# Mutating a minibinder against FlaI

The target is the polar flagellar rod protein FlaI from *Vibrio caribbeanicus*.

Target sequence: MHSTNDYRILIASLCDLDQLITSLLEQDEINVEEIVYQVDKREQILLCLTEIVRNYPEAVDQTQWEKAIERTHSICTLMSNRTSEFESLLRKVHHGKRSVQQYQKFL

Starting binder sequence: NEEELEELLEEFLEAVENGNLAEAFEYYDAYVEMAPDKNSLKFALMRFGLSFVEMELLDEAKEEKEEEEEEEEEEEE

Folding the sequences together gives this model.
């Protein structure tokens, strides 16, 4: 029931969710509904976790906290890349240019 | 209207990478006000980016309080 135990549980849960979100983003076919669901859960965990960081900084392992921040940024970059790749692929299929360029590249 | 949403997303991500956190919040608010579908990868990206901004701001606020307290102690001596 102490803030240190709550922090430990919450930061571990955040790490597990971030690993799951990463694995979902690495799938060939992205399940957007599942990612949104996991992001919703992540935000609920963060509400509690950020309250602990603000009010009980002595319960926080700064190294773990900084790694969580870095991991958040890394996942944001991964998600941005997958979003851009998906949009770019759809445009190329729409225009048909991808097939011709790839074929010419191998001649 | 999708073009406006795409522009807001791009401006948000740029503000985040430049460390302009106040602008990031503004673009997020504008996007949320306009966004019709919360079940999208782009909206999930905005929410993830905002969480990074909020975590960074919290970490920065802790550092600013520590610096402010040190300055006050020096001035009162």
């Amino acid at each position: 029931m102490h803030s240190t135990n709550d922090y430990r549980i919450l930061i571990a849960s955040l790490c597990d969710l971030d690993q799951l979100i990463t694995s979902l983003l690495e799938q060939d076919e992205i399940n957007v509904e599942e990612i949104v669901y996991q992001v919703d859960k992540r935000e609920q965990i963060l509400l509690c976790l950020t309250e602990i960081v603000r009010n009980y900084p002595e319960a926080v392992d700064q190294t773990q906290w900084e790694k969580a921040i870095e991991r958040t940024h890394s996942i944001c970059t991964l998600m941005s890349n997958r979003t851009s790749e998906f949009e770019s692929l759809l445009r190329k299929v729409h225009h048909g240019k991808r097939s011709v360029q790839q074929y010419q590249k191998f001649l | 209207n999708e073009e406006e949403l795409e522009e807001l997303l791009e401006e948000f991500l740029e503000a985040v990478e430049n460390g302009n956190l106040a602008e990031a919040f503004e673009y997020y608010d504008a996007y949320v006000e306009m966004a019709p579908d919360k079940n999208s990868l782009k909206f999930a990206l905005m929410r993830f980016g905002l969480s990074f901004v909020e975590m960074e701001l919290l970490d920065e606020a802790k550092e600013e309080k520590e610096e402010e307290e040190e300055e006050e102690e020096e001035e009162e001596e």

All structures and binding effects here are computed predictions, not experimental measurements.

## L to F at position 45, F to D at 52, M to F at 55

All three sit on binder helix 3. L45 packs against target C76, M79 and S80, F52 against I69 and H73, and M55 among L46, W65, A68, I69 and T72.

Given these mutations, the binder will likely bind far worse, so the starting design remains the baseline, the best so far. The pose shifts, D52 only grazes the target, and binder E17 loses its hydrogen bond to target H73. A charge on a packing surface and extra bulk nearby may both contribute.

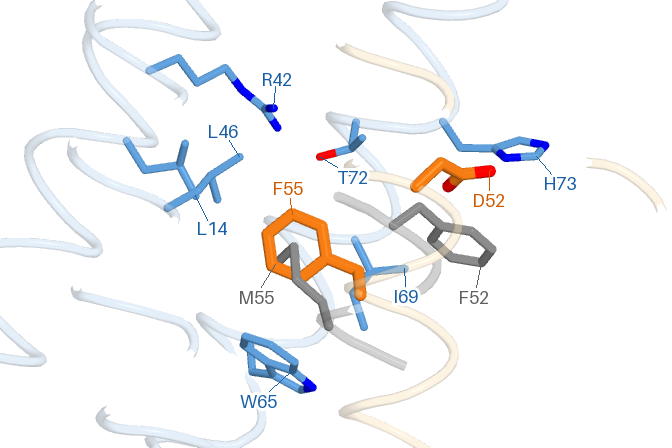
M to F at 55 and F to D at 52 near target W65, I69 and H73, with old side chains gray, new ones orange and target residues blue. Here and below, any dashes link polar atoms that lie close in one sampled model; only those that persist from model to model count as bonds in the text.

## L to H at position 41, M to G at 55

Binder L41 rests on target M79 and T83, while M55 occupies the largely hydrophobic patch around target W65.

The resulting interface is plausibly far less stable, and the baseline stays. No reliable pose emerges. Glycine removes the packing side chain and destabilizes helices, while histidine is more polar than leucine, so either could be responsible.

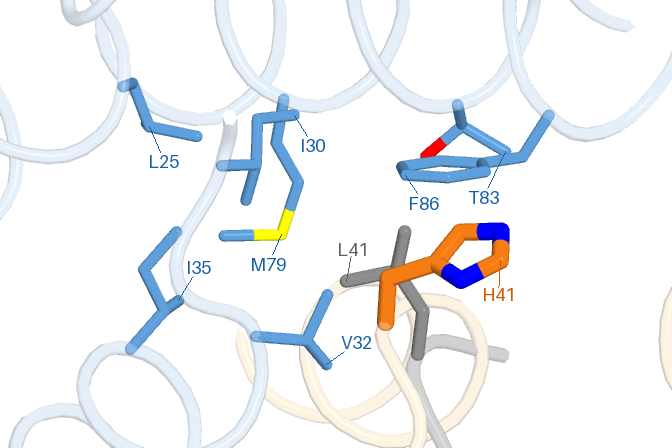
L to H at 41, with target I30, M79 and T83.

## K to D at position 42, F to M at 48

Binder K42 touches target T83 and forms a salt bridge with E87. Binder F48 lies against target I21, V39, R42, T72, I75 and M79.

Modelled in complex, this variant seems about as strong a binder, and it is not adopted. D42 loses the salt bridge, while M48 keeps all of the ring's partners except I21. Apparently neither the bridge nor the ring is essential.

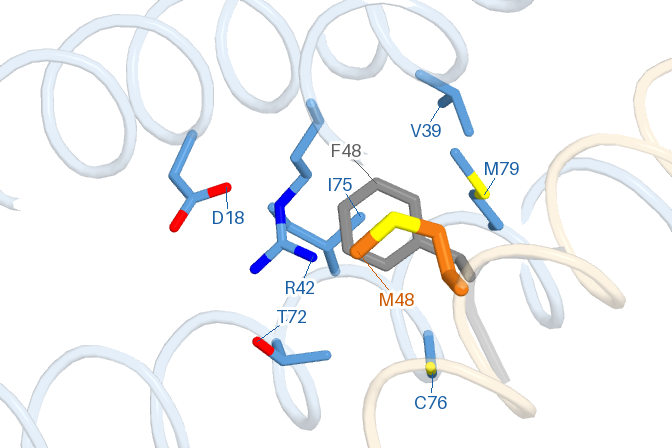
F to M at 48, with target V39, I75 and M79.

## R to H at position 47, M to A at 55, L to M at 58

Binder R47 forms salt bridges with target D40 and E43. M55 and L58 both touch target W65, and L58 also reaches T50, V53 and R54.

The predicted result is a large loss in affinity, leaving the baseline unchanged. The variant has no dependable pose. Histidine is shorter than arginine and mostly neutral, and alanine cannot fill methionine's space, but these possible costs cannot be separated.

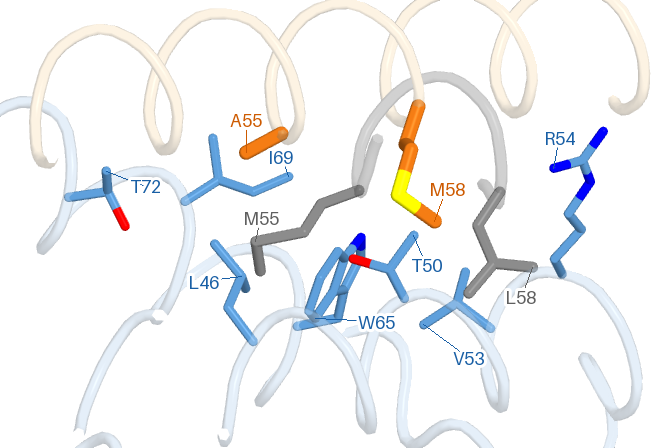
M to A at 55 and L to M at 58, with target L46, V53 and W65.

## D to N at position 59, K to R at 65

Binder D59 hydrogen-bonds to target Q62 and touches I69, but lies near the like charge of E66. Binder K65 makes no lasting contact.

With these mutations, the binder is predicted to grip better and becomes the baseline. N59 keeps the hydrogen bond and adds packing on target W65. Binder R65 reaches target P57 and hydrogen-bonds to the backbone of R54. Reduced repulsion and the added contacts may both help.

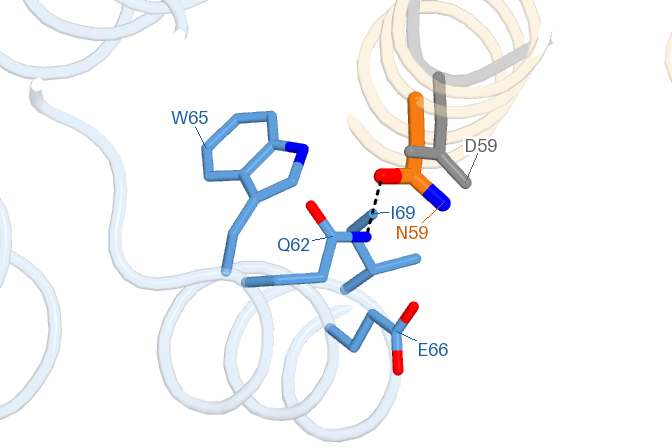
D to N at 59, with target Q62, W65, E66 and I69.

## S to A at position 40, M to E at 55

Binder S40, in a loop, only brushes target V32 and V36. M55 still sits against target L46, W65 and their neighbors.

If so mutated, the binder will likely bind far worse, and the baseline stands. A40 remains peripheral. E55 hydrogen-bonds to target T72 but loses L46 and A68, and the pose moves. Placing a carboxylate in this hydrophobic patch is the likelier cause.

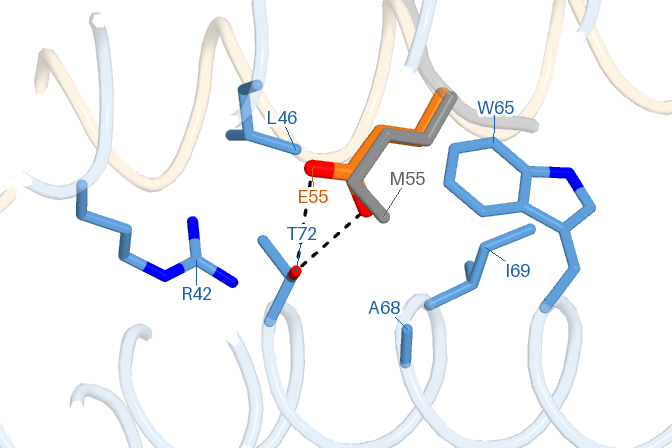
M to E at 55, with target L46, W65 and T72.

## E to S at position 56, E to L at 63

Binder E56 grazes target I69, and binder E63 sits near the negatively charged target E66.

The new interface is plausibly more stable, and both mutations enter the baseline. Neither S56 nor L63 makes more than glancing contact. The benefit may therefore come from removing negative charge near target E66.

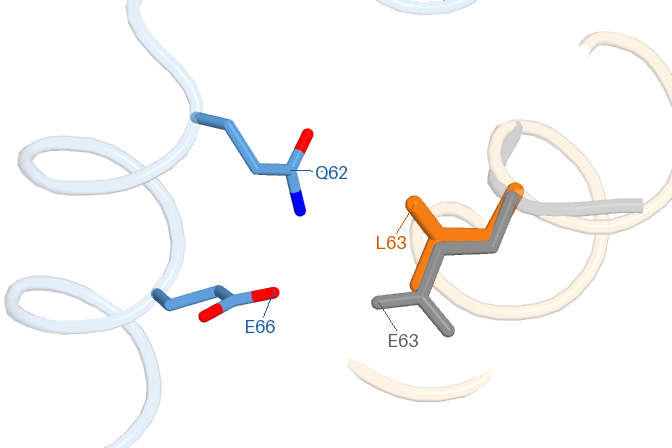
E to L at 63, with target Q62 and E66.

## E to K at position 6, L to K at 41, S to E at 56

On binder helix 1, E6 lies near the like-charged target E87. Binder L41 now packs on target M79, R82, T83 and F86, while S56 skims I69.

In the model, this variant seems a weaker binder and is set aside. K6 finds no steady partner, K41 moves to target I30 and V32, and E56 still only skims I69. A charge among hydrophobic residues may be costly, as may the restored glutamate.

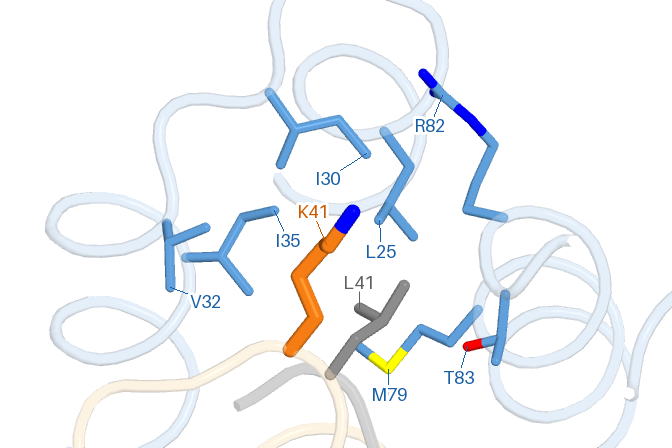
L to K at 41, with target I30, V32 and M79.

## R to Y at position 47, N to S at 59, L to Q at 63

Binder R47 pairs with target D40 and E43. N59 engages target Q62, W65 and I69, while L63 lies at the interface's edge.

A large loss in affinity is probable, so the baseline holds. No pose is predicted with confidence. Tyrosine cannot form arginine's salt bridges, a plausible cause, although the shorter serine could also matter.

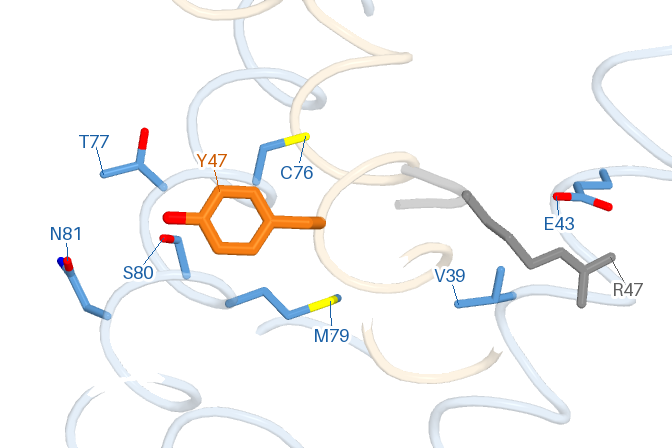
R to Y at 47, laid onto the baseline's pose, with target V39 and E43.

## L to F at position 21, L to I at 45, L to E at 58

L21, on binder helix 2, has no steady target contact. Binder L45 touches target C76, M79 and S80, and L58 touches T50, V53 and R54.

So changed, the binder is expected to grip better, and all three mutations are carried forward. F21 stays out of the interface, and I45 trades target C76 for T83. E58 still packs on target V53 and R54 and gains a salt bridge to R54. That charge pairing is a plausible, though unisolated, source of the gain.

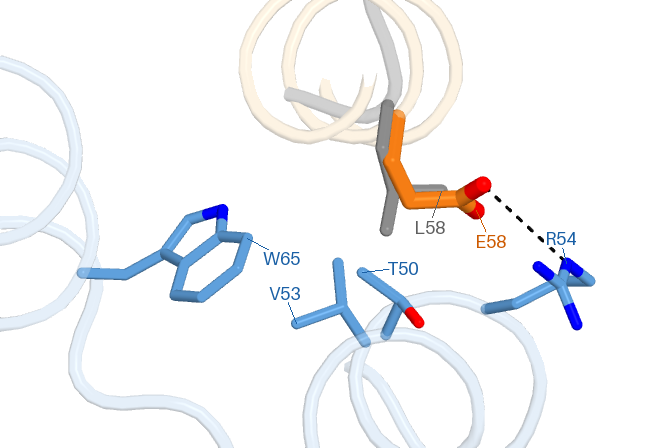
L to E at 58, with target T50, V53 and R54.

## K to H at position 42, E to T at 54, E to A at 73

Binder K42 touches target T83 and pairs with E87. Binder E54 and E73 have no steady target partners.

Given these mutations, the binder will likely bind much as before, and the baseline is kept. H42 hydrogen-bonds to target E87, while T54 and A73 remain unengaged. Again the salt bridge appears dispensable.

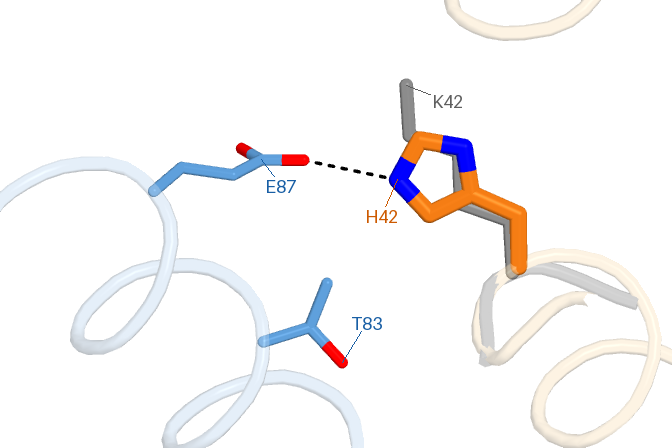
K to H at 42, with target T83 and E87.

## F to Y at position 43, A to Q at 44

Binder F43 makes no steady contact, whereas A44 touches target M79.

The interface is plausibly as stable as before, so neither mutation is retained. Y43 stays unengaged. Q44 additionally reaches target V36, but binder I45 loses target T83, and these changes may offset each other.

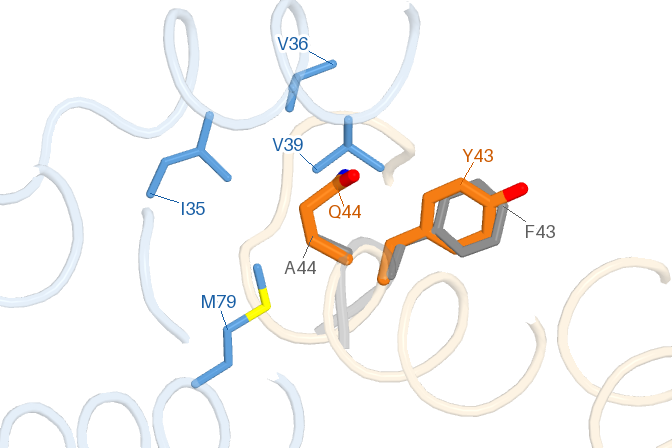
A to Q at 44 and F to Y at 43, with target V36 and M79.

## K to H at position 42, A to Q at 44, E to A at 75

Binder K42 contacts target T83 and E87, A44 contacts target M79, and binder E75 has no lasting partner.

The modelled variant seems essentially no different as a binder, and the baseline persists. H42 keeps both partners, Q44 again reaches target V36, and A75 stays unengaged. An added contact need not improve predicted affinity.

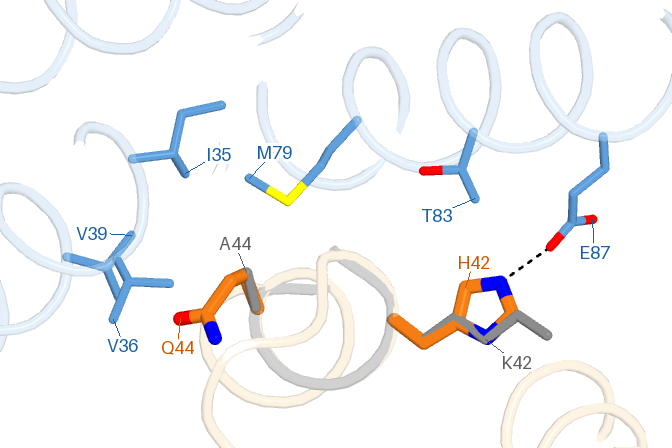
K to H at 42 and A to Q at 44, with target V36, M79 and E87.

## L to K at position 13, F to I at 52

L13, on binder helix 1, brushes target C76 and S80. Binder F52 packs on target I69 and H73.

The prediction is a loss in affinity, and the baseline remains. K13 loses contact, while I52 touches target T72, H73 and C76 but not I69. Binder E17 also loses its hydrogen bond to H73, as in the aspartate variant. The ring may help organize this region, though K13 could share the blame.

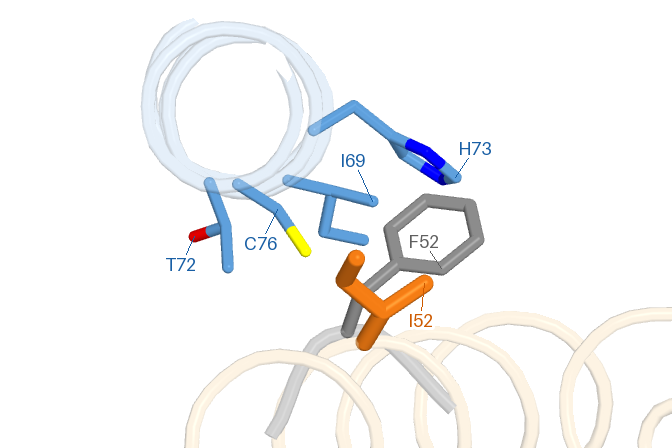
F to I at 52, with target I69, H73 and C76.

## N to R at position 59, K to F at 62, L to N at 63

Binder N59 and K62 both hydrogen-bond to target Q62. N59 also packs on target W65 and I69, and K62 on V53, P57 and V60. Binder L63 is marginal.

With these mutations, the binder is predicted to grip less well, and they are dropped. R59 gains a salt bridge to target E66, F62 packs on P57 and Q62, and N63 loses contact. The hydrogen bonds to Q62 vanish and packing thins, apparently outweighing the new bridge.

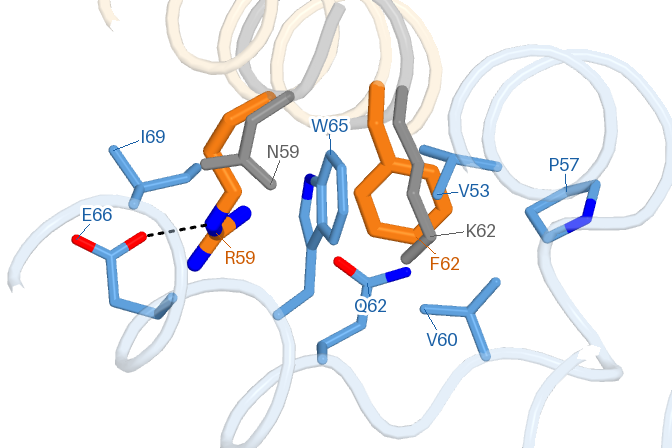
N to R at 59 and K to F at 62, with target P57, Q62 and E66.

## L to I at position 41, F to V at 48, L to S at 63

Binder L41 now touches target I30, I35 and M79. F48 spans the patch around target V39, I75 and M79, and L63 grazes Q62 and E66.

Thus mutated, the binder will likely bind about equally well, and the baseline is unchanged. I41 moves to target V32, S63 loses contact, and V48 keeps the center of its patch. Binder F52 picks up target T72, perhaps compensating for the smaller valine.

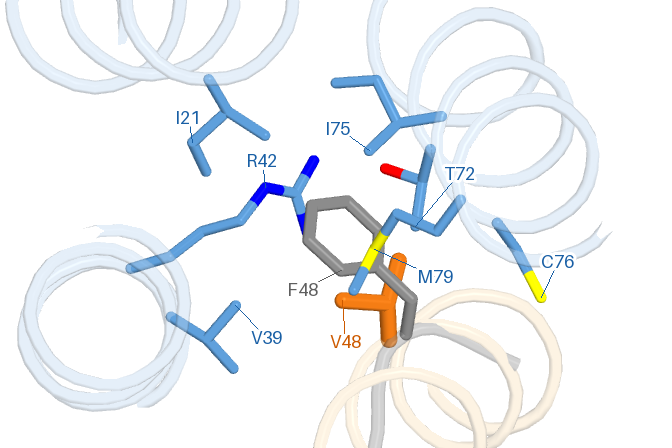
F to V at 48, with target V39, I75 and M79.

## What the predictions favor against FlaI

The best design, predicted to bind far better than the start, carries binder F21, I45, S56, E58, N59, L63 and R65.

Final sequence: NEEELEELLEEFLEAVENGNFAEAFEYYDAYVEMAPDKNSLKFAIMRFGLSFVEMSLENEAKLEREEEEEEEEEEEE

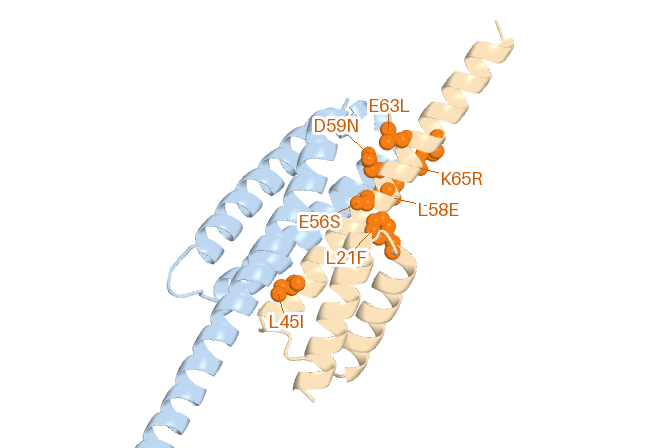
The final complex, with the target pale blue, the binder pale orange and mutated side chains as orange spheres.

Binder helix 3 carries most of the interface. The predictions favor methionine at 55 against target L46, W65 and I69, phenylalanine at 52 against I69 and H73, and arginine at 47 facing D40 and E43. Every variant replacing one of these fares worse, although each also carries other mutations.

Binder positions 41, 45 and 48 suit hydrophobic side chains around target M79, with 48 accepting several sizes. Positions 42 and 44 are tolerant. Farther along, the predictions favor glutamate at 58 facing target R54, asparagine at 59 and lysine at 62 bonding to target Q62, and arginine at 65 reaching the target backbone.

They disfavor charges at binder positions 41, 52 and 55, small or aromatic residues at 55, acidic side chains near target E66, and giving up the hydrogen bonds to target Q62.